Editing a minibinder against a beta-ketoacyl-ACP reductase

The target is a mitochondrial/plastidial beta-ketoacyl-ACP reductase from Protostomia, possibly just one domain of it.

Target sequence: MLRSGRALPEGGAAIVNISSIVGKSGWSNAGAYAASKAGVIALTKTVAQELAHCGIRCNAVLPGWTETPMTQVTRDECRAMVASMTPLKRSAQPREIAEAVKFLCLPAASSFVTGAVMEVSGGLFM

Starting binder: QIAVNWGKYSKKEQEIIKKIFFEAAKEEGVKDAEEKLDYDDEDLFLHFADDEDGLELAYIAIRIAVKAYKLLKKRNPNIDPKDLAIIINAPVS

In silico complex, binder last:
Amino acid sequence: MLRSGRALPEGGAAIVNISSIVGKSGWSNAGAYAASKAGVIALTKTVAQELAHCGIRCNAVLPGWTETPMTQVTRDECRAMVASMTPLKRSAQPREIAEAVKFLCLPAASSFVTGAVMEVSGGLFM
Amino acid sequence: QIAVNWGKYSKKEQEIIKKIFFEAAKEEGVKDAEEKLDYDDEDLFLHFADDEDGLELAYIAIRIAVKAYKLLKKRNPNIDPKDLAIIINAPVS
């Protein structure tokens, strides 16, 4: 709802917080990490509510496994585990996470999206 | 880390945005903020110290982003903030 005597909120800046699918699902032996990432989800929703009047949107992206440039060789056994647990049978490429972030930042694409929790995980822990 | 996508802004506008984010970081208590800024043609980066909880770092990052946005609108209303994309990723602790 608009403030009395004011225009509709315009497309202002967009904030995207990088959380993790583990913040939604939990993961054995990662309690502190999972709690921190869950906190980011809650914070995203709080900020979205508080900043809507400024035209600022705030959303979270929840990656699963993502390829890194430095870990490919040392993670061959992890790749098999990723494939067994992830419906899309692979880790995301960094650009796939970046495209989701871009969607949430572009007013033409997502001007009505705020407080969203977007899983970009290949179906991991859905 | 705060990453601000600013590639659609002119160099002059980028200098203003950089100064505003630096000032916002200082006001939120980031020590030596000048040394924690880095940038290229597409992005402005602000790196935080790693000795804090990841959630606390995200909260500080959001406060900086909001303060910078408000300062930008107040001081430079001709710079349209709708093309600012602010990405907050807490560093691995």

Every structure and binding effect here is computed, and none is measured.

1. The first mutant combines Ile86→His and Asn89→Phe in binder strand 4. Ile86 hydrogen-bonds backbone to backbone with target Ala14 and Val16 and rests against Ile15, while Asn89 touches target Ile18. Judged against the starting binder, our first working design, the pair confers greatly diminished predicted binding. No reliable pose emerges. A polar ring may suit the greasy Ile15 surface poorly, but the two edits can't be separated here.

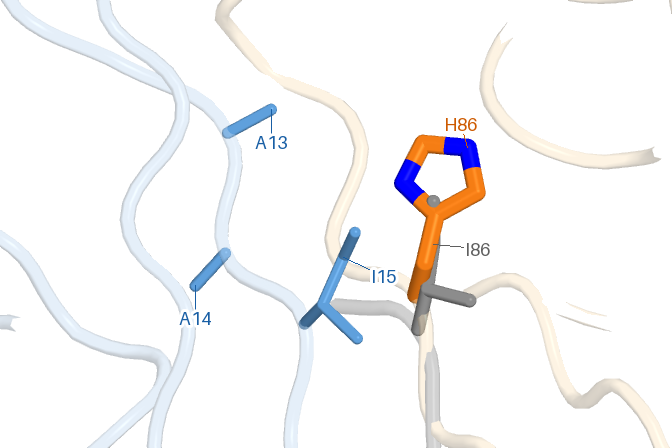
Ile86→His near target Ala13, Ala14 and Ile15, with the old side chain gray, the new one orange and target residues blue. In every panel, a dashed line is a polar contact in that particular model; the text goes by what most predictions agree on, which may be fewer bonds.

2. Next come Asp53→Glu, at a loop position with no steady target contact, and Leu84→Ala, where strand 4 pairs with the backbone of target Ala14. From what the model says, this mutant likely diminishes binding. Glu53 stays unengaged, Ala84 only grazes target Ala13 and Ala14, and the binder shifts. Alanine is a poorer strand former than leucine, so this end of the pairing may loosen.

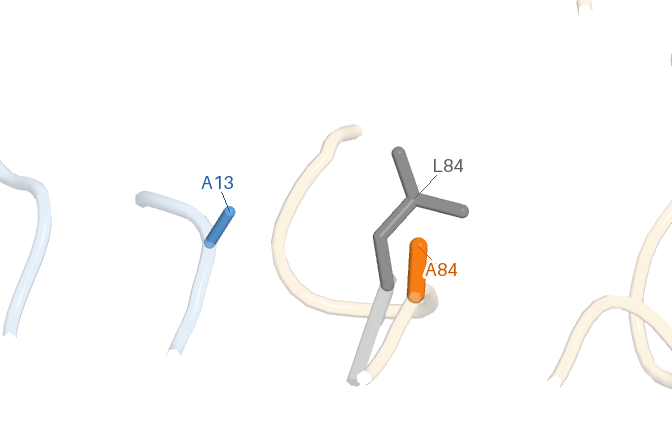
Leu84→Ala beside target Ala13.

3. This mutant carries Tyr69→Lys and Lys82→His. Tyr69, in helix 2, covers target Gly12, Ala13 and Ile56 and hydrogen-bonds to the Cys54 backbone; loop residue Lys82 brushes target Gly11, Gly12 and Pro107. All told, it is predicted to bind much more weakly. Lys69 reaches only Ala13, and His82 sits against Gly11. Despite some new packing elsewhere, binder Val66 loses target Leu51 and Leu84 loses its backbone bond. A flexible, charged chain probably can't replace a broad ring on this nonpolar patch.

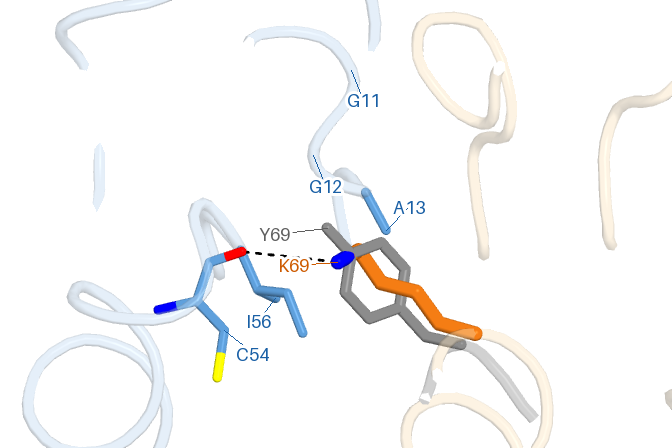
Tyr69→Lys with target Gly11, Gly12, Ala13, Cys54 and Ile56.

4. Ile86→Arg and Asn89→Leu revisit the strand residues lying against target Ile15 and Ile18, respectively. In silico, affinity declines sharply relative to the working design. The model again can't place the binder with confidence. Burying arginine's charge beside Ile15 is a plausible cause, though Leu89 could contribute.

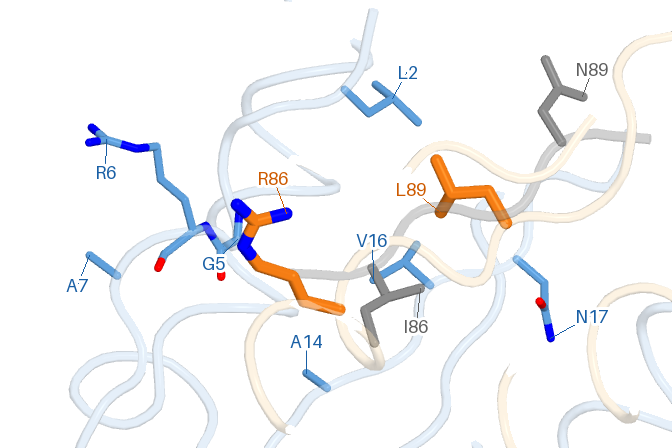
Ile86→Arg and Asn89→Leu, with target residues including Ala14, Val16 and Asn17.

5. Ile62→Trp changes a helix 2 residue that contacts target Leu43 and Val47, and Ala90→Asp changes a loop residue skimming target Lys37. Compared with the working design, the pair confers diminished predicted binding. Trp62 keeps only Val47, Asp90 finds no lasting partner, and binder Tyr69 loses its bond to target Cys54. The indole may be too bulky to sit against the target helix.

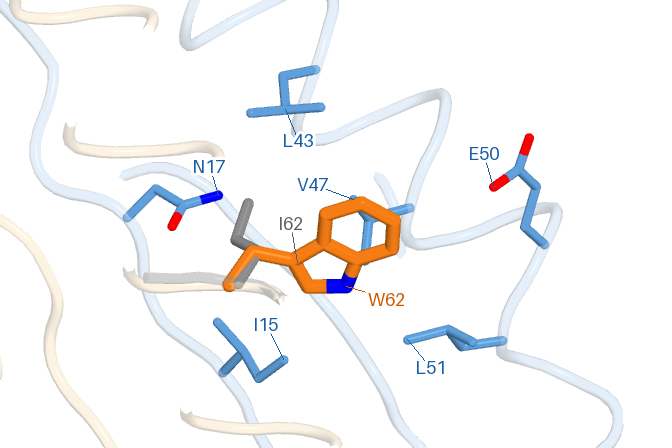
Ile62→Trp among target Asn17, Leu43, Val47 and Leu51.

6. Here the edits are Val66→Ala and Ile88→Val. Val66, in helix 2, meets target Leu51; Ile88 touches target Ile15 and pairs with the Val16 and Ile18 backbone. The model suggests they likely weaken binding. Ala66 still reaches Leu51, and Val88 keeps the backbone bonds but loses Ile15. Tyr69's bond to target Cys54 goes too, while binder Ile62 picks up target Asn17. Both edits remove carbon, so looser hydrophobic packing is a reasonable guess.

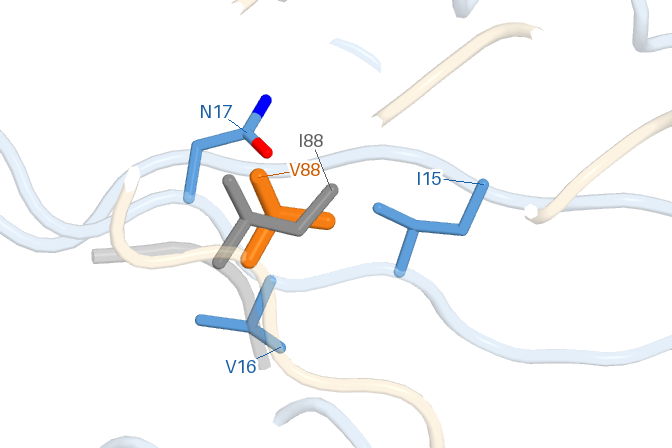
Ile88→Val alongside target Ile15, Val16 and Asn17.

7. Ala65→His alters a helix 2 residue just short of target Ile15, and Ile87→Val trims a strand residue nestled against target Ile18 and Val101. Overall, this mutant is expected to bind far more weakly. It has no trustworthy pose, so contacts can't explain the result. Histidine may bury polar atoms near Ile15, valine may leave a gap, or both.

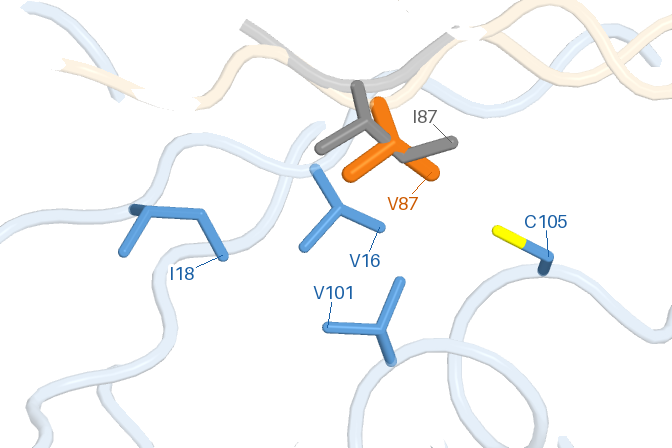
Ile87→Val with target Val16, Ile18, Val101 and Cys105.

8. Ile87→Met is a single edit at that same site against target Ile18 and Val101. Computed affinity is on par with the working design, which we keep. Met87 touches both residues, suggesting that hydrophobic bulk matters more here than branching.

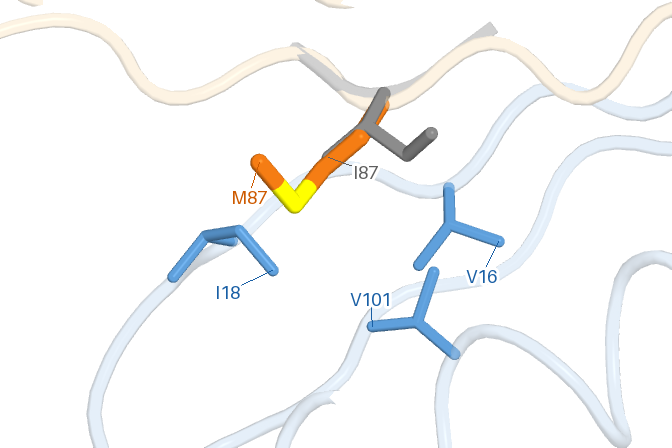
Ile87→Met next to target Val16, Ile18 and Val101.

9. Pro81→Asn changes a loop residue grazing target Gly12 and Ala13, and Asn89→Ile changes the neighbor of target Ile18. Set against the working design, they confer essentially no change in predicted binding and aren't kept. Both new residues repeat the old contacts. Binder Asp83 gains target Pro107, while Ile86 slips off target Ile15 and Tyr69 loses its Cys54 bond. Neither edited position seems very selective.

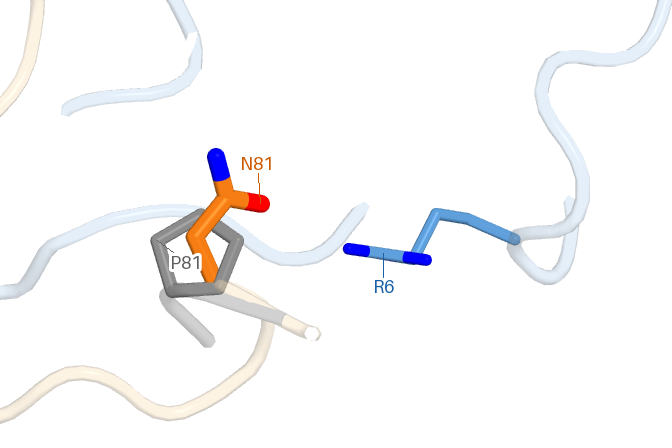
Pro81→Asn with target Arg6.

10. Ile86→Asn stands alone, replacing the side chain on target Ile15 where the backbone pairs with Ala14 and Val16. According to the model, it likely diminishes binding severely. No dependable pose is found. This isolates position 86 and fits the histidine and arginine mutants: the site appears to need a nonpolar, strand-favoring residue.

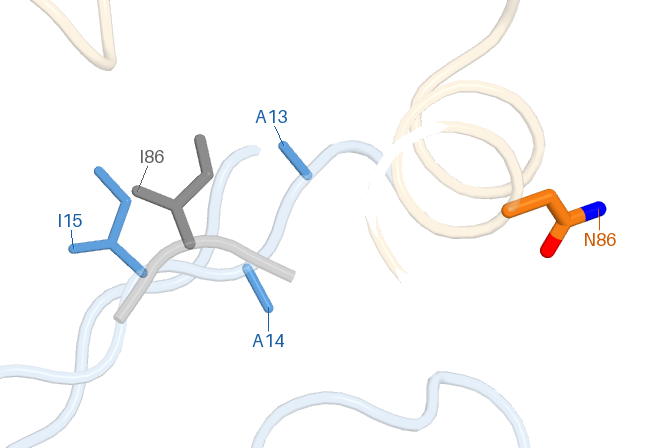
Ile86→Asn laid onto the working design's pose, near target Ala13, Ala14 and Ile15.

11. Leu55→Met comes with Pro81→Ala. Leu55, in helix 2, makes a backbone hydrogen bond to target Ser36 and lies on Gly39 and Val40; Pro81 skims target Gly12 and Ala13. On balance, the mutant is predicted to bind no differently, so the working design stands. Met55 rests on Ser36 and Gly39 without the hydrogen bond, Ala81 behaves like the proline, and Tyr69's bond to target Cys54 disappears. Another flexible hydrophobe seems adequate at 55.

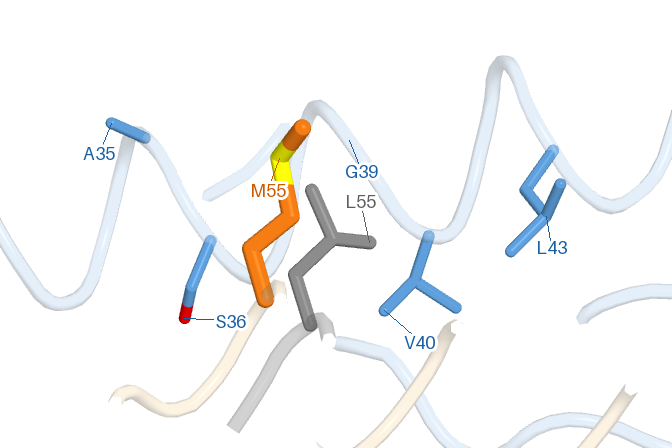
Leu55→Met by target Ser36, Gly39, Val40 and Leu43.

12. Ile62→Thr and Ala65→Met both sit in helix 2, where Ile62 touches target Leu43 and Val47 and Ala65 hardly reaches Ile15. In silico, affinity is level with the working design, and neither edit is kept. Thr62 retains only Val47, while Met65 extends onto Ala13 and Ile15. Nearby packing reshuffles, with binder Ile88 trading target Ile15 for Asn17. Gains and losses may simply cancel.

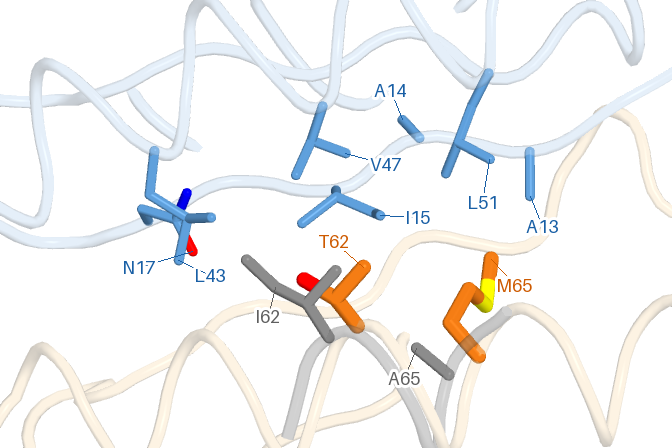
Ile62→Thr and Ala65→Met with target Ala13, Ile15, Leu43 and Val47.

13. Ile62→Asn replaces the residue against target Leu43 and Val47, and Asp83→Asn neutralizes a loop residue with no stable contact. Judged against the working design, the pair confers improved predicted binding, and both edits carry forward. Asn62 keeps those contacts and adds a hydrogen bond to target Asn17, and binder Leu55 now also packs against target Ser36. A compact amide may satisfy Asn17 in a way that isoleucine, threonine and tryptophan don't. Asn83 remains unengaged, though it could contribute indirectly.

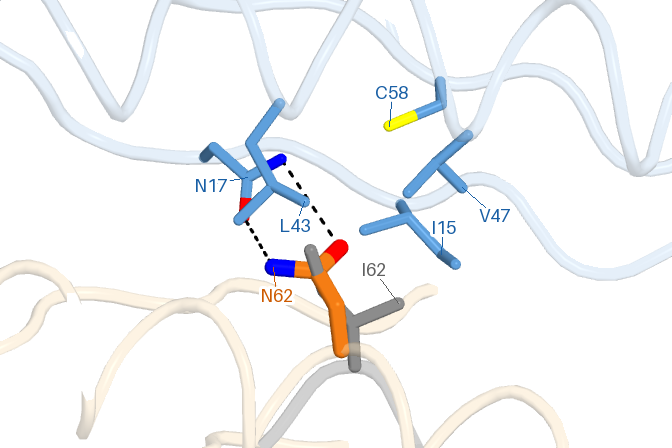
Ile62→Asn among target Ile15, Asn17, Leu43 and Val47.

14. Ala58→Tyr and Lys73→Leu are both in helix 2. Ala58 only brushes target Val40 and Leu43, and Lys73 has no regular partner. From what the model says, they likely enhance binding, and this becomes the working design. Tyr58 lies against target Asn17, Ile18 and Val40 and hydrogen-bonds to Lys37 and the Ile18 backbone. Leu73 meets target Cys54, and binder Tyr69 gains a bond to the target Ala14 backbone. Tyrosine seems to fill empty space with its ring while anchoring its hydroxyl, but the credit can't be divided between the edits.

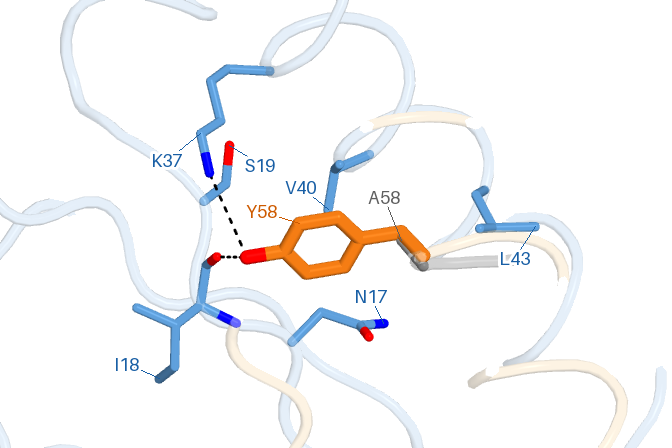
Ala58→Tyr with target Asn17, Ile18, Lys37 and Val40.

15. Glu52→Tyr is a lone edit in a binder loop, at a position without consistent target contact. All told, the mutant is predicted to bind more strongly, so Tyr52 joins the working design. It makes no steady contact either, and binder Tyr58 loses its packing on target Asn17. The contacts don't explain this gain.

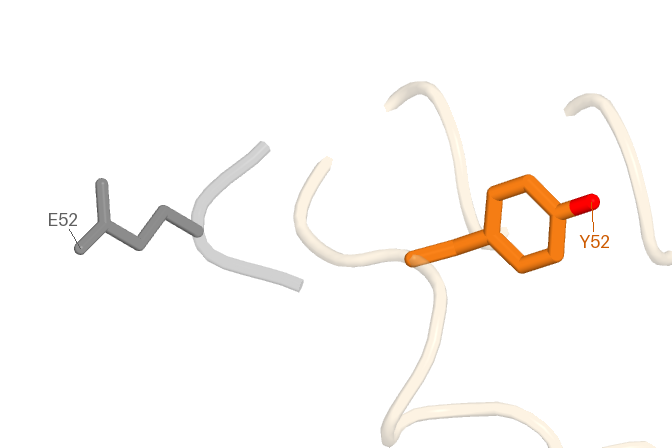
Glu52→Tyr with the previous binder laid onto the new pose, and no target residue close enough to draw.

16. Asn89→Leu changes the strand residue on target Ile18, and Val92→Trp changes a loop residue with no lasting contact. Modelled affinity roughly matches the working design, which stays. Leu89 keeps Ile18, Trp92 remains unengaged, and binder Asn5 picks up packing and a hydrogen bond with target Leu8. Leucine's acceptance here points toward Arg86 as the problem in mutant 4.

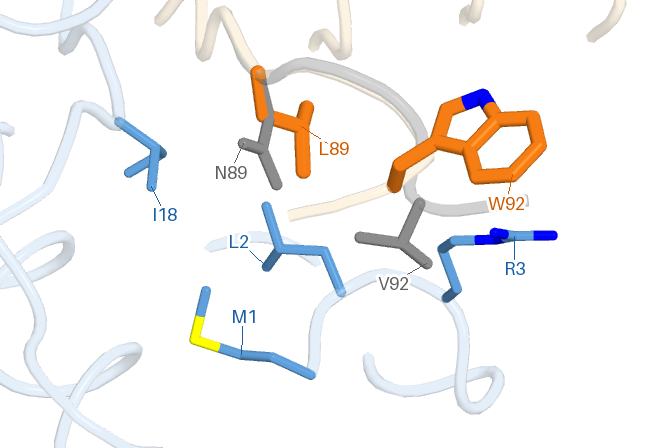
Asn89→Leu and Val92→Trp with target Met1, Leu2, Arg3 and Ile18.

17. Pro81→Leu and Ala90→Asp are loop edits. Pro81 by now shares a backbone hydrogen bond with target Ala13, and Ala90 grazes target Lys37. Relative to the working design, they confer no real change in predicted binding and aren't adopted. Leu81 only skims Ala13, and Asp90 makes no salt bridge with Lys37. The pose shifts, costing binder Lys82 and Leu84 their backbone bonds and Val66 its contact with target Val47. Why these losses cost so little is unclear.

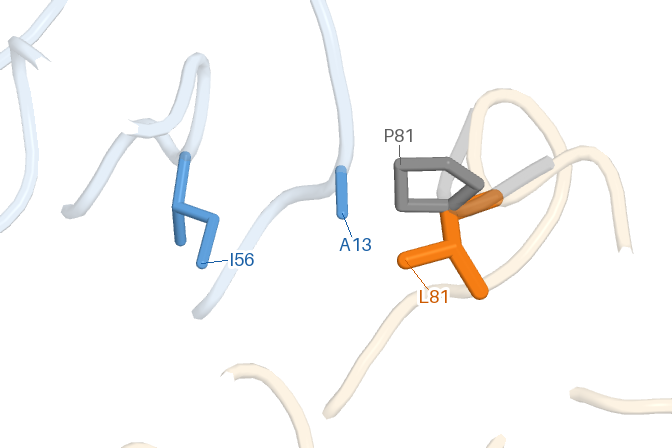
Pro81→Leu near target Ala13 and Ile56.

The best design overall is mutant 15, carrying Glu52→Tyr, Ala58→Tyr, Ile62→Asn, Lys73→Leu and Asp83→Asn. It is predicted to bind far better than the start, with a confidently modelled interface.

Final binder: QIAVNWGKYSKKEQEIIKKIFFEAAKEEGVKDAEEKLDYDDEDLFLHFADDYDGLELYYIANRIAVKAYKLLLKRNPNIDPKNLAIIINAPVS

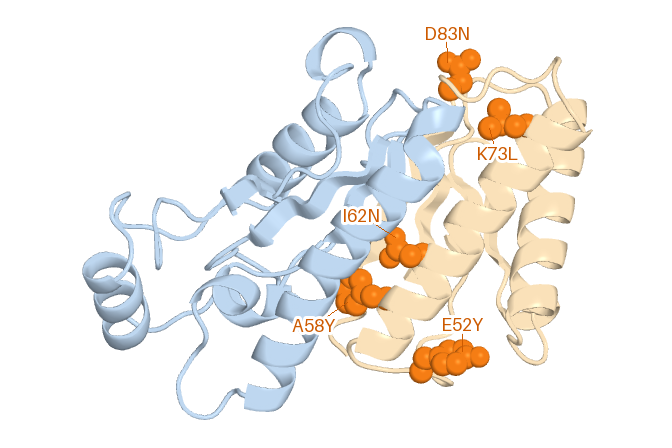
The whole final complex, with the target pale blue, the binder pale orange and side chains that differ from the start as orange spheres.

The predictions favor a binder that pairs a strand with target Ala14 through Ile18 and lays a helix across target Val40, Leu43, Val47 and Leu51. On the binder strand, they favor isoleucine at 86, isoleucine or methionine at 87, and probably full-sized hydrophobes at 84 and 88. Binder positions 81 and 89 are permissive.

On the binder helix, they favor leucine or methionine at 55, valine at 66, tyrosine at 69 and leucine at 73. Polar groups appear useful where the target offers a partner, as with Tyr58 reaching target Lys37 and Ile18, and Asn62 reaching target Asn17. Most of these preferences rest on paired edits, and the benefit of binder Tyr52 is unexplained.

The clearest thing to avoid is a polar or charged residue at binder position 86. Less certainly, the predictions also disfavor tryptophan at 62, histidine at 65, lysine at 69, and shrinking the hydrophobes at 66, 84, 87 or 88.